Reading the interface between a minibinder and DNA primase

The starting design is a 66-residue minibinder that rests a helix and two strands against bacterial DNA primase.

Starting design: MPKDWRDAVLQALAGGYEAFLDTSINAYVVRKPGDPEFLPPLDLDKDLPPTRNSKDGNVVFIEIKD

Target: MREMFCRDFHDTYIETSQSGKGLHIFAKGKIAYNFNNQIEKVEMYQNNRCIAMTGNSVDGTLNNIIDKQKEIDKYYECFEPKKSIREQIKAYQSDNDSLPDAPKIIETMCKHNIKAKGLFEGTISSGDASKDDFLLLLLMNSYTHGNEILMKDIFLKSALNRIDDKSKRKNEAAYIRYLEDSIKKAIRYGNQRYWDYNYHRKSVGDSRD

The two are predicted to dock like this:
């Protein structure tokens, strides 16, 4: 198993763990959910973790972090536990760095991004509904960490939602498919600098106040 | 100035710091051993060749335990 990972990820940064027996692989890419496969002893995280780094690089690997999306997808599919979607979301949220609920995400997004606030509330328009939809989803991506379920839920609560348009009632399934496709596109092209709800400016124990 | 990602880690360790990747902000952070407080995140986009913005995706960490 270790040899497979080293072969496929040799062209990115790999270090040994502090014990020297494990591997720390760092690669540019994205995954749908963090996981810890305790049976196979393989973990993948894209957020909500601070990883202690050793600097003990593996021979024949690089000193920089390189895009390895293809290999990440291969090994994600191989090792991701096939849990229910509810169990996957619960495990993700239990890591102390989980996303807040939809109301808190909406509040945070609208407070810190005036354009997102205007689109969400319906006070800003480009005159093109599809453009407005996509722009809101692009801005929302950072605050939802690319969570498709949360993005769909939040968009349906926005002023841009047209699912109840009487002229399109027969096409509700088509509207949902359009929204889901637009969400996937927004995640793909969106800003990967995700909003940190748990960013720790730890001023712990400062007696001055 | 570090030349690459590994050099940044080695400089921090040589300075007596613990070095971390904070995956929530895609940023390199340091602290002194035994200190619960992290120093403010370094601007790795400024100090390192690889970009950490949306065009390049996030940093994915993969651990294989023995």
């Amino acid at each position: 198993m270790r040899e497979m990972f080293c072969r496929d990820f040799h062209d990115t940064y790999i270090e040994t763990s502090q014990s020297g027996k494990g591997l720390h692989i760092f690669a540019k890419g994205k995954i749908a959910y963090n996981f810890n496969n305790q049976i196979e002893k393989v973990e993948m995280y894209q957020n909500n973790r601070c990883i202690a780094m050793t600097g003990n690089s593996v021979d024949g690997t690089l000193n920089n972090i390189i895009d390895k999306q293809k290999e990440i997808d291969k090994y994600y599919e191989c090792f991701e536990p096939k849990k229910s979607i509810r169990e996957q979301i619960k495990a993700y949220q239990s890591d102390n760095d989980s996303l807040p609920d939809a109301p808190k995400i909406i509040e945070t997004m609208c407070k810190h991004n005036i354009k997102a606030k205007g689109l969400f509330e319906g006070t800003i328009s480009s005159g093109d509904a599809s453009k407005d939809d996509f722009l809101l989803l692009l801005l929302m991506n950072s605050y939802t960490h690319g969570n498709e379920i949360l993005m769909k839920d939040i968009f349906l609560k926005s002023a841009l939602n047209r699912i109840d348009d009487k002229s399109k009632r027969k096409n509700e399934a088509a509207y949902i498919r359009y929204l889901e496709d637009s969400i996937k596109k927004a995640i793909r092209y969106g800003n990967q600098r995700y909003w940190d709800y748990n960013y720790h400016r730890k001023s712990v124990g400062d007696s001055r106040d | 100035m570090p030349k690459d990602w590994r050099d940044a880690v080695l400089q921090a360790l040589a300075g007596g710091y613990e070095a971390f990747l904070d995956t929530s902000i895609n940023a390199y952070v340091v602290r002194k051993p035994g200190d619960p407080e992290f120093l403010p995140p370094l601007d790795l986009d400024k100090d390192l060749p690889p970009t950490r913005n949306s065009k390049d995706g996030n940093v994915v960490f993969i651990e294989i335990k023995d």

The binder's first helix sets W5 against target Y13, M53 and I65. Its first strand makes backbone hydrogen bonds with target I51 and M53, while its third runs between target segments L23–A27 and K41–Y45. All structures and binding effects here are predicted; none come from measurements. Each step mutates the working design, the best variant so far, and only improvements carry forward.

Step 1 is I62K. Binder I62 nestles against target F5, F9, I25 and M44. True or false: would this cost predicted binding?

Result: True, and no reliable pose emerges. Burying a charge among these nonpolar side chains is probably too costly.

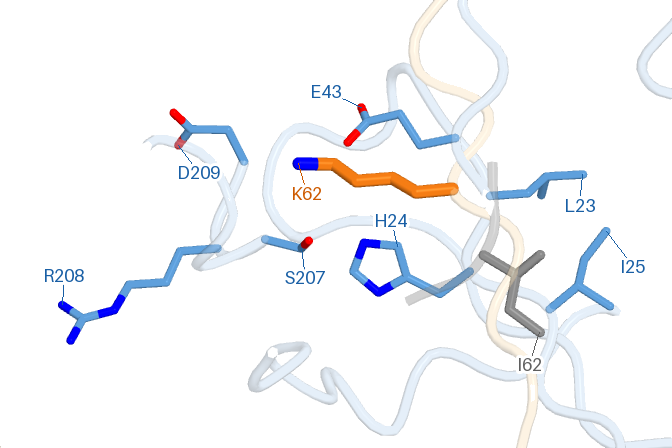
I62K near target L23, I25 and E43, with the old side chain gray, the new one orange and target residues blue. Dashes in these pictures mark polar contacts in a single prediction; the description keeps to bonds found in a majority of the models.

Step 2 is F61A, removing a ring that touches target H24, F26, Y45 and I51. Is the predicted effect gain, loss or neutral?

Result: Neutral, so F61 stays. Alanine still reaches target F26 and I51 and keeps the backbone bond to Y45, suggesting the ring is dispensable.

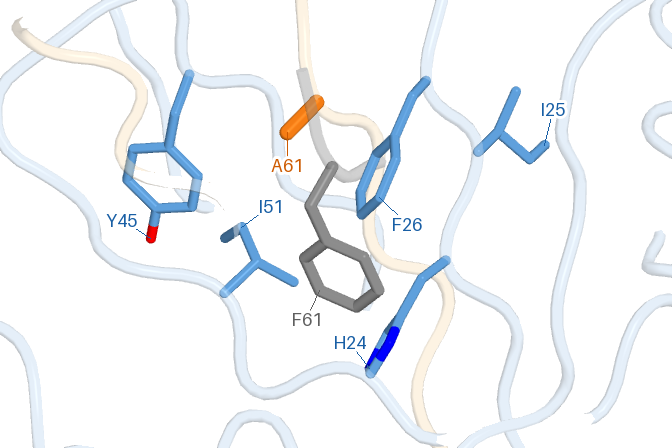
F61A beside target H24, F26, Y45 and I51.

Step 3 combines N26Q, E37D and P41K, at positions without lasting target contacts. How does it stack up against the working design?

Result: Roughly level in predicted binding, and not kept. The pose shifts and binder Q26 hydrogen-bonds to the backbone of target Q46, apparently for little net benefit.

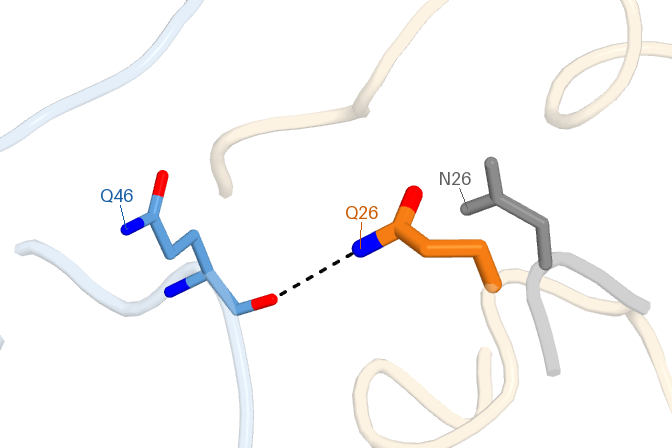
N26Q beside target Q46.

Step 4 is W5F. The tryptophan lies against target Y13, M53, N64 and I65. True or false: would a smaller ring weaken modelled binding?

Result: False; predicted binding improves, and W5F is kept. Phenylalanine still meets target Y13, M53 and I65, and binder E63 gains a salt bridge to target R49. The compact ring may fit this hydrophobic patch more easily.

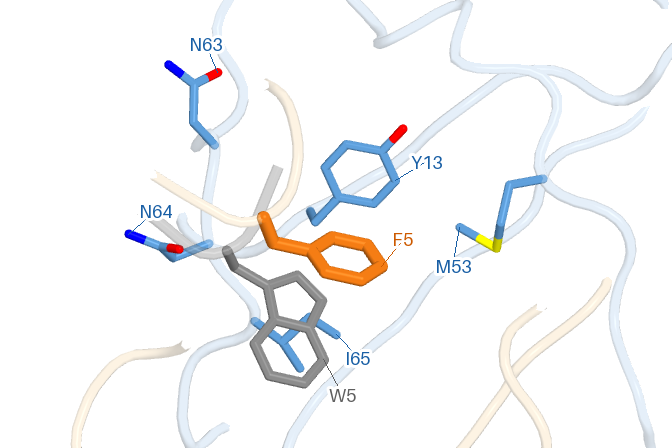
W5F among target Y13, M53 and I65.

Step 5 pairs S24V with K65L. The serine hydrogen-bonds to the backbone of target N48, and the lysine forms a salt bridge with target E43. Gain, loss or neutral?

Result: A predicted loss. Valine only grazes target N48 and R49, and leucine leans on target K41. Giving up both polar interactions is the likely cost.

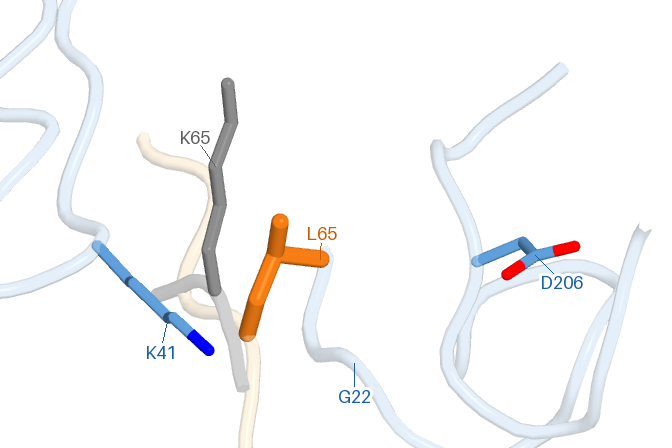
K65L near target G22 and K41.

Step 6 brings S54W, E63F and I64W. Binder S54 hardly meets the target, E63 bridges to target R49, and I64 touches target F5, L23 and I25. Where does this variant rank?

Result: Behind the working design in predicted binding. All three rings find contacts, but the salt bridge disappears, and W64 trades target I25 for M1 and R2. Added bulk may not make up for those losses.

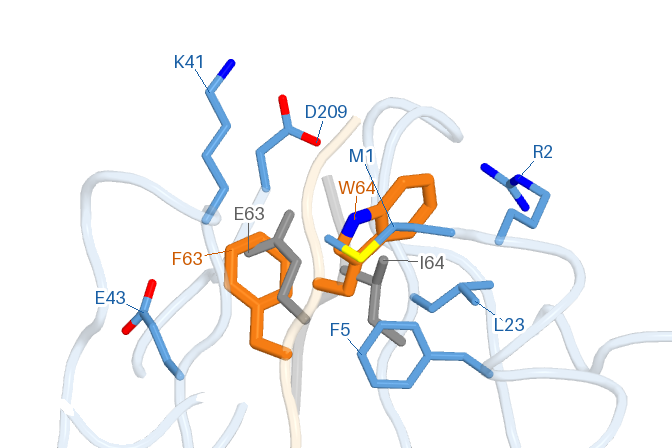
E63F and I64W near target M1, F5, L23 and E43.

Step 7 joins D22G and S54N. Binder D22 rests on target C50, while S54 brushes target Y194. True or false: would predicted binding suffer?

Result: True, badly. The binder adopts a different pose, and neither new residue holds a contact. Flexible glycine may loosen the first strand, though its effect is not isolated.

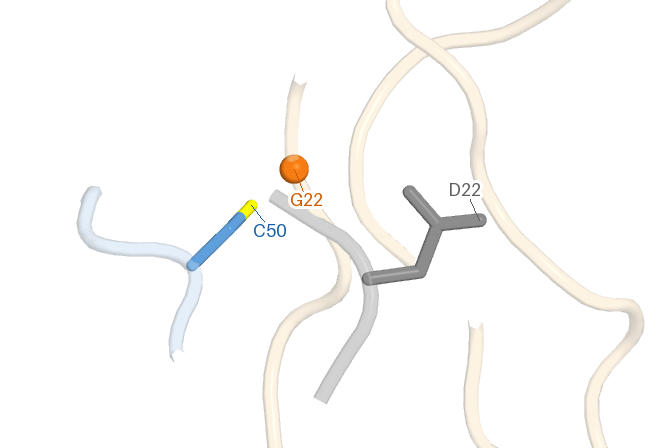
D22G beside target C50, with the old binder overlaid on the new pose.

Step 8 makes L21K, F61S and E63R. Binder L21 touches target F26 and pairs with I51's backbone, F61 lies against both, and E63 bridges to target R49. Would you call this gain, loss or neutral?

Result: A modelled loss. The pose shifts, binder K21 makes no lasting contact, and the salt bridge goes. Lysine plausibly suits this nonpolar surface poorly.

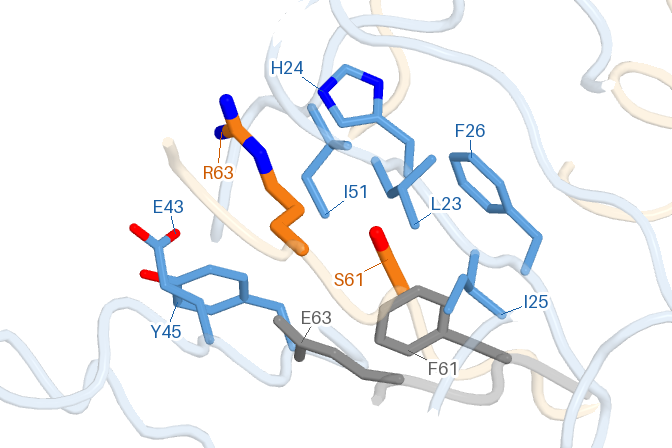
E63R and F61S near target H24, F26, E43 and I51.

Step 9 tries G57S, E63R and I64L. Binder G57 skims target G29, E63 sits by target E43 and R49, and I64 touches target F5, L23 and I25. How does it compare?

Result: Predicted binding falls behind. In a shifted pose, R63 bridges to target E43, while L64 exchanges target I25 for M1 and R2, as tryptophan does. Isoleucine's shape may matter here.

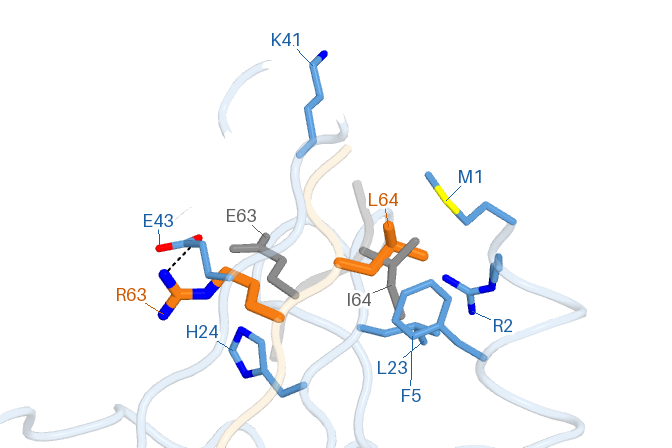
E63R and I64L near target F5, L23, H24 and E43.

Step 10 combines T23P, Y28L and N58K. Binder T23 hydrogen-bonds to the backbone of target N47–R49, Y28 grazes target M53, and N58 skims target A27–G29. True or false: would this cost binding?

Result: False; predicted binding improves greatly, and all three mutations carry forward. The pose shifts, P23 settles against target Q46 and I51, and K58 makes a backbone bond with target G29; L28 remains marginal. Proline may stiffen its loop helpfully, but the credit cannot be divided.

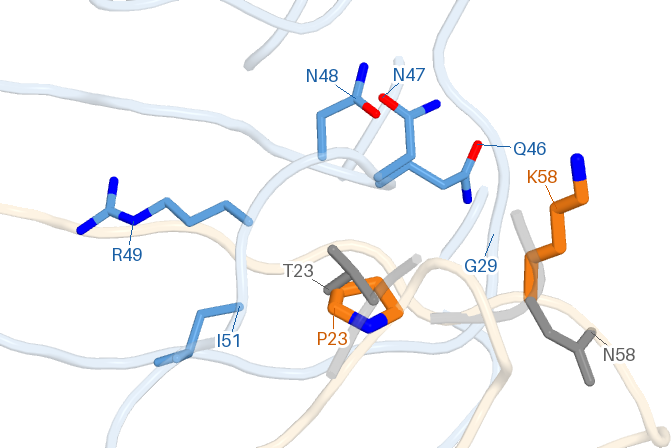
T23P and N58K near target G29, Q46 and I51.

Step 11 is E63R alone. The glutamate bridges to target R49 but sits near the like-charged target E43. Is reversing the charge a gain, a loss or neutral?

Result: Neutral in the prediction, so E63 stays. Arginine bridges to target E43 but approaches target R193, seemingly exchanging one mix of attraction and repulsion for another.

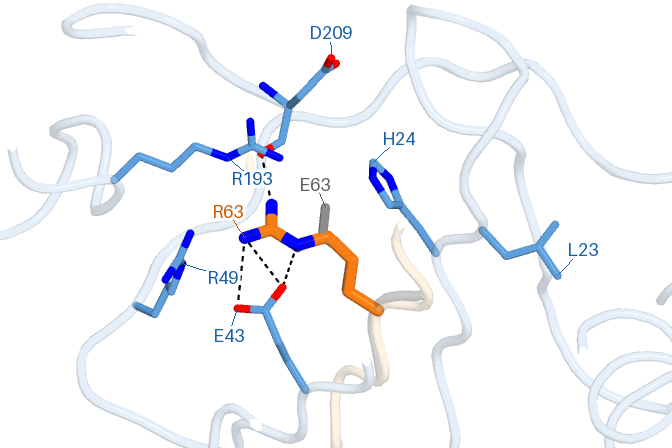
E63R near target E43, R49 and R193.

Step 12 pairs L21P with F61M. Both old residues touch target F26, and L21 makes a backbone bond with target I51. How does the pair stack up?

Result: Far behind in predicted binding, with no trustworthy pose. Proline lacks the backbone NH used in strand pairing, making it the likelier cause, especially as position 61 tolerates alanine.

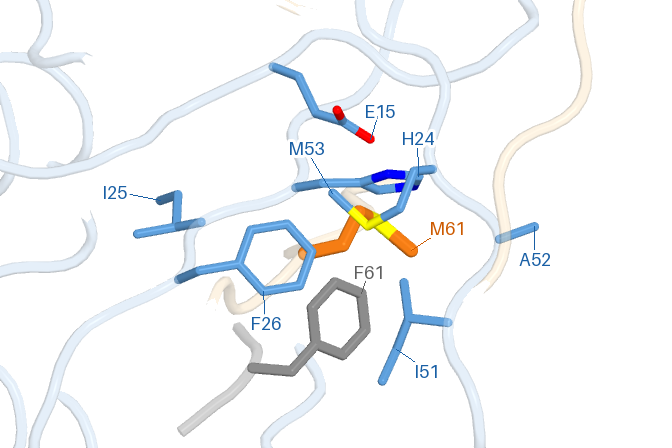
F61M overlaid on the earlier pose, near target H24, F26 and I51.

Step 13 makes L21S, S54R and V59Y. Binder L21 touches target F26, S54 now meets target I66, and V59 contacts target F26, K28 and I65. True or false: would modelled binding drop?

Result: True, sharply. R54 loses target I66, but S21 and Y59 keep their predecessors' partners, so contacts explain little. Hydroxyl groups may be unwelcome around target F26.

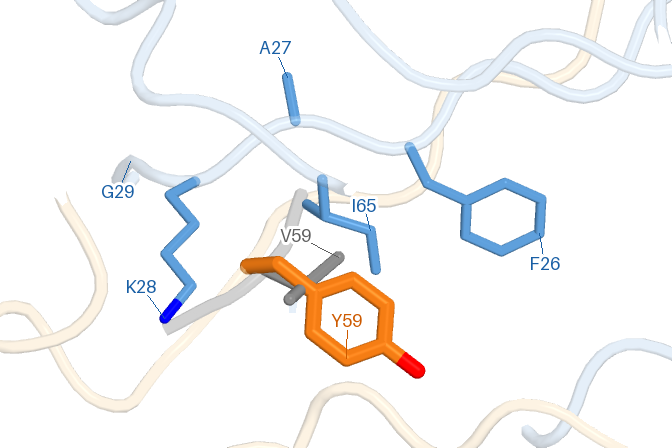
V59Y beside target F26, K28 and I65.

Step 14 introduces F5Y and N53Y. Binder F5 sits against target Y13, M53 and I65, and N53 against target I66. Gain, loss or neutral?

Result: A large predicted loss, and the binder cannot be placed reliably. A buried hydroxyl at position 5 could be responsible, as could bulk at 53.

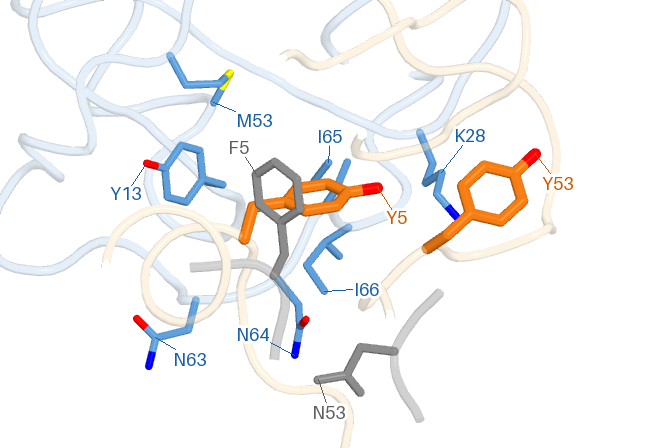
F5Y and N53Y overlaid on the earlier pose, near target Y13, M53, I65 and I66.

Step 15 is P23S with E63S. The proline rests on target Q46 and I51, and the glutamate bridges to target R49. Does this land ahead, behind or level?

Result: Behind in predicted binding. The pose shifts and binder S23 hydrogen-bonds to target R49's backbone, which apparently does not repay the lost proline packing and salt bridge.

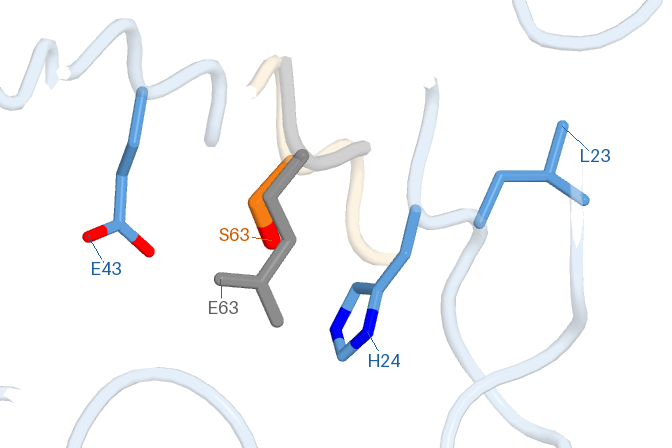
E63S near target L23, H24 and E43.

Step 16 combines L21V and F61A. Both old side chains touch target F26, and the ring also reaches target H24, Y45 and I51. True or false: would trimming them cost binding?

Result: False; predicted binding rises, and both are kept. V21 adds target M53, A61 retains target F26 and I51, and their backbone bonds survive. Valine's preference for strands may help, since F61A alone is neutral, although in an earlier design.

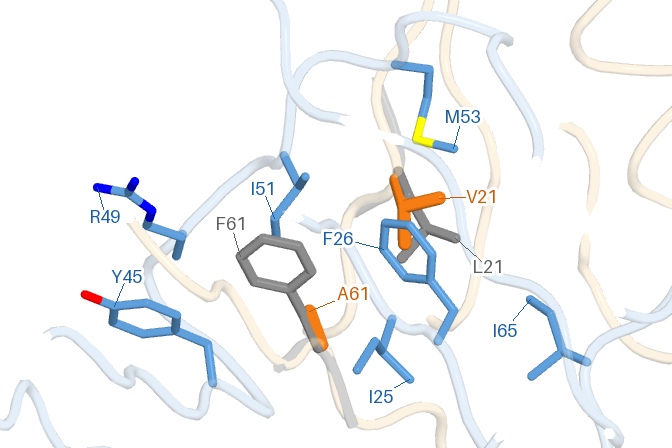
F61A and L21V near target F26, I51 and M53.

Step 17 makes F20W, P23L and A61W. Binder F20 lies along target C50, I51 and A52, P23 touches target Q46 and I51, and A61 meets target F26 and I51. Is enlarging them a gain, a loss or neutral?

Result: A predicted loss. Binder L23 and W61 reach more of the target, but W20 keeps only target C50, and binder I62 loses target I25. The bulk may disturb neighboring packing.

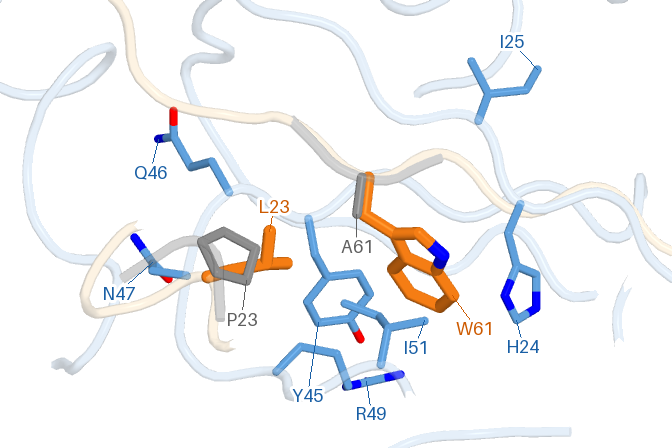
A61W and P23L near target H24, Y45, R49 and I51.

The best design overall comes from step 16 and carries W5F, L21V, T23P, Y28L, N58K and F61A. Its predicted binding is far better than the start's, and its interface is modelled with confidence.

Final design: MPKDFRDAVLQALAGGYEAFVDPSINALVVRKPGDPEFLPPLDLDKDLPPTRNSKDGKVVAIEIKD

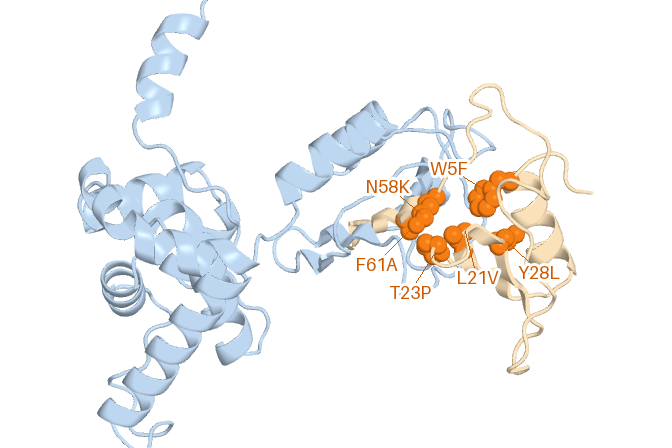
The final complex, with the target pale blue, the binder pale orange and side chains that differ from the start as orange spheres.

The predictions favor a binder that pairs backbones with this target through positions 19, 21 and 58–65, supported by well-fitting nonpolar side chains. On the binder, that means phenylalanine at 5 and isoleucine at 62. Combined mutations also support, less directly, phenylalanine at 20, valine at 21 and 59, proline at 23 and isoleucine at 64. Alanine suffices at 61, and 63 accepts glutamate or arginine, each finding a salt-bridge partner.

The predictions disfavor lysine at binder position 62. With less certainty about individual causes, they also argue against proline or glycine in the first strand, polar groups at 5, 21 and 59, nonpolar replacements at 24 and 65, and large rings that add contacts at the expense of fit.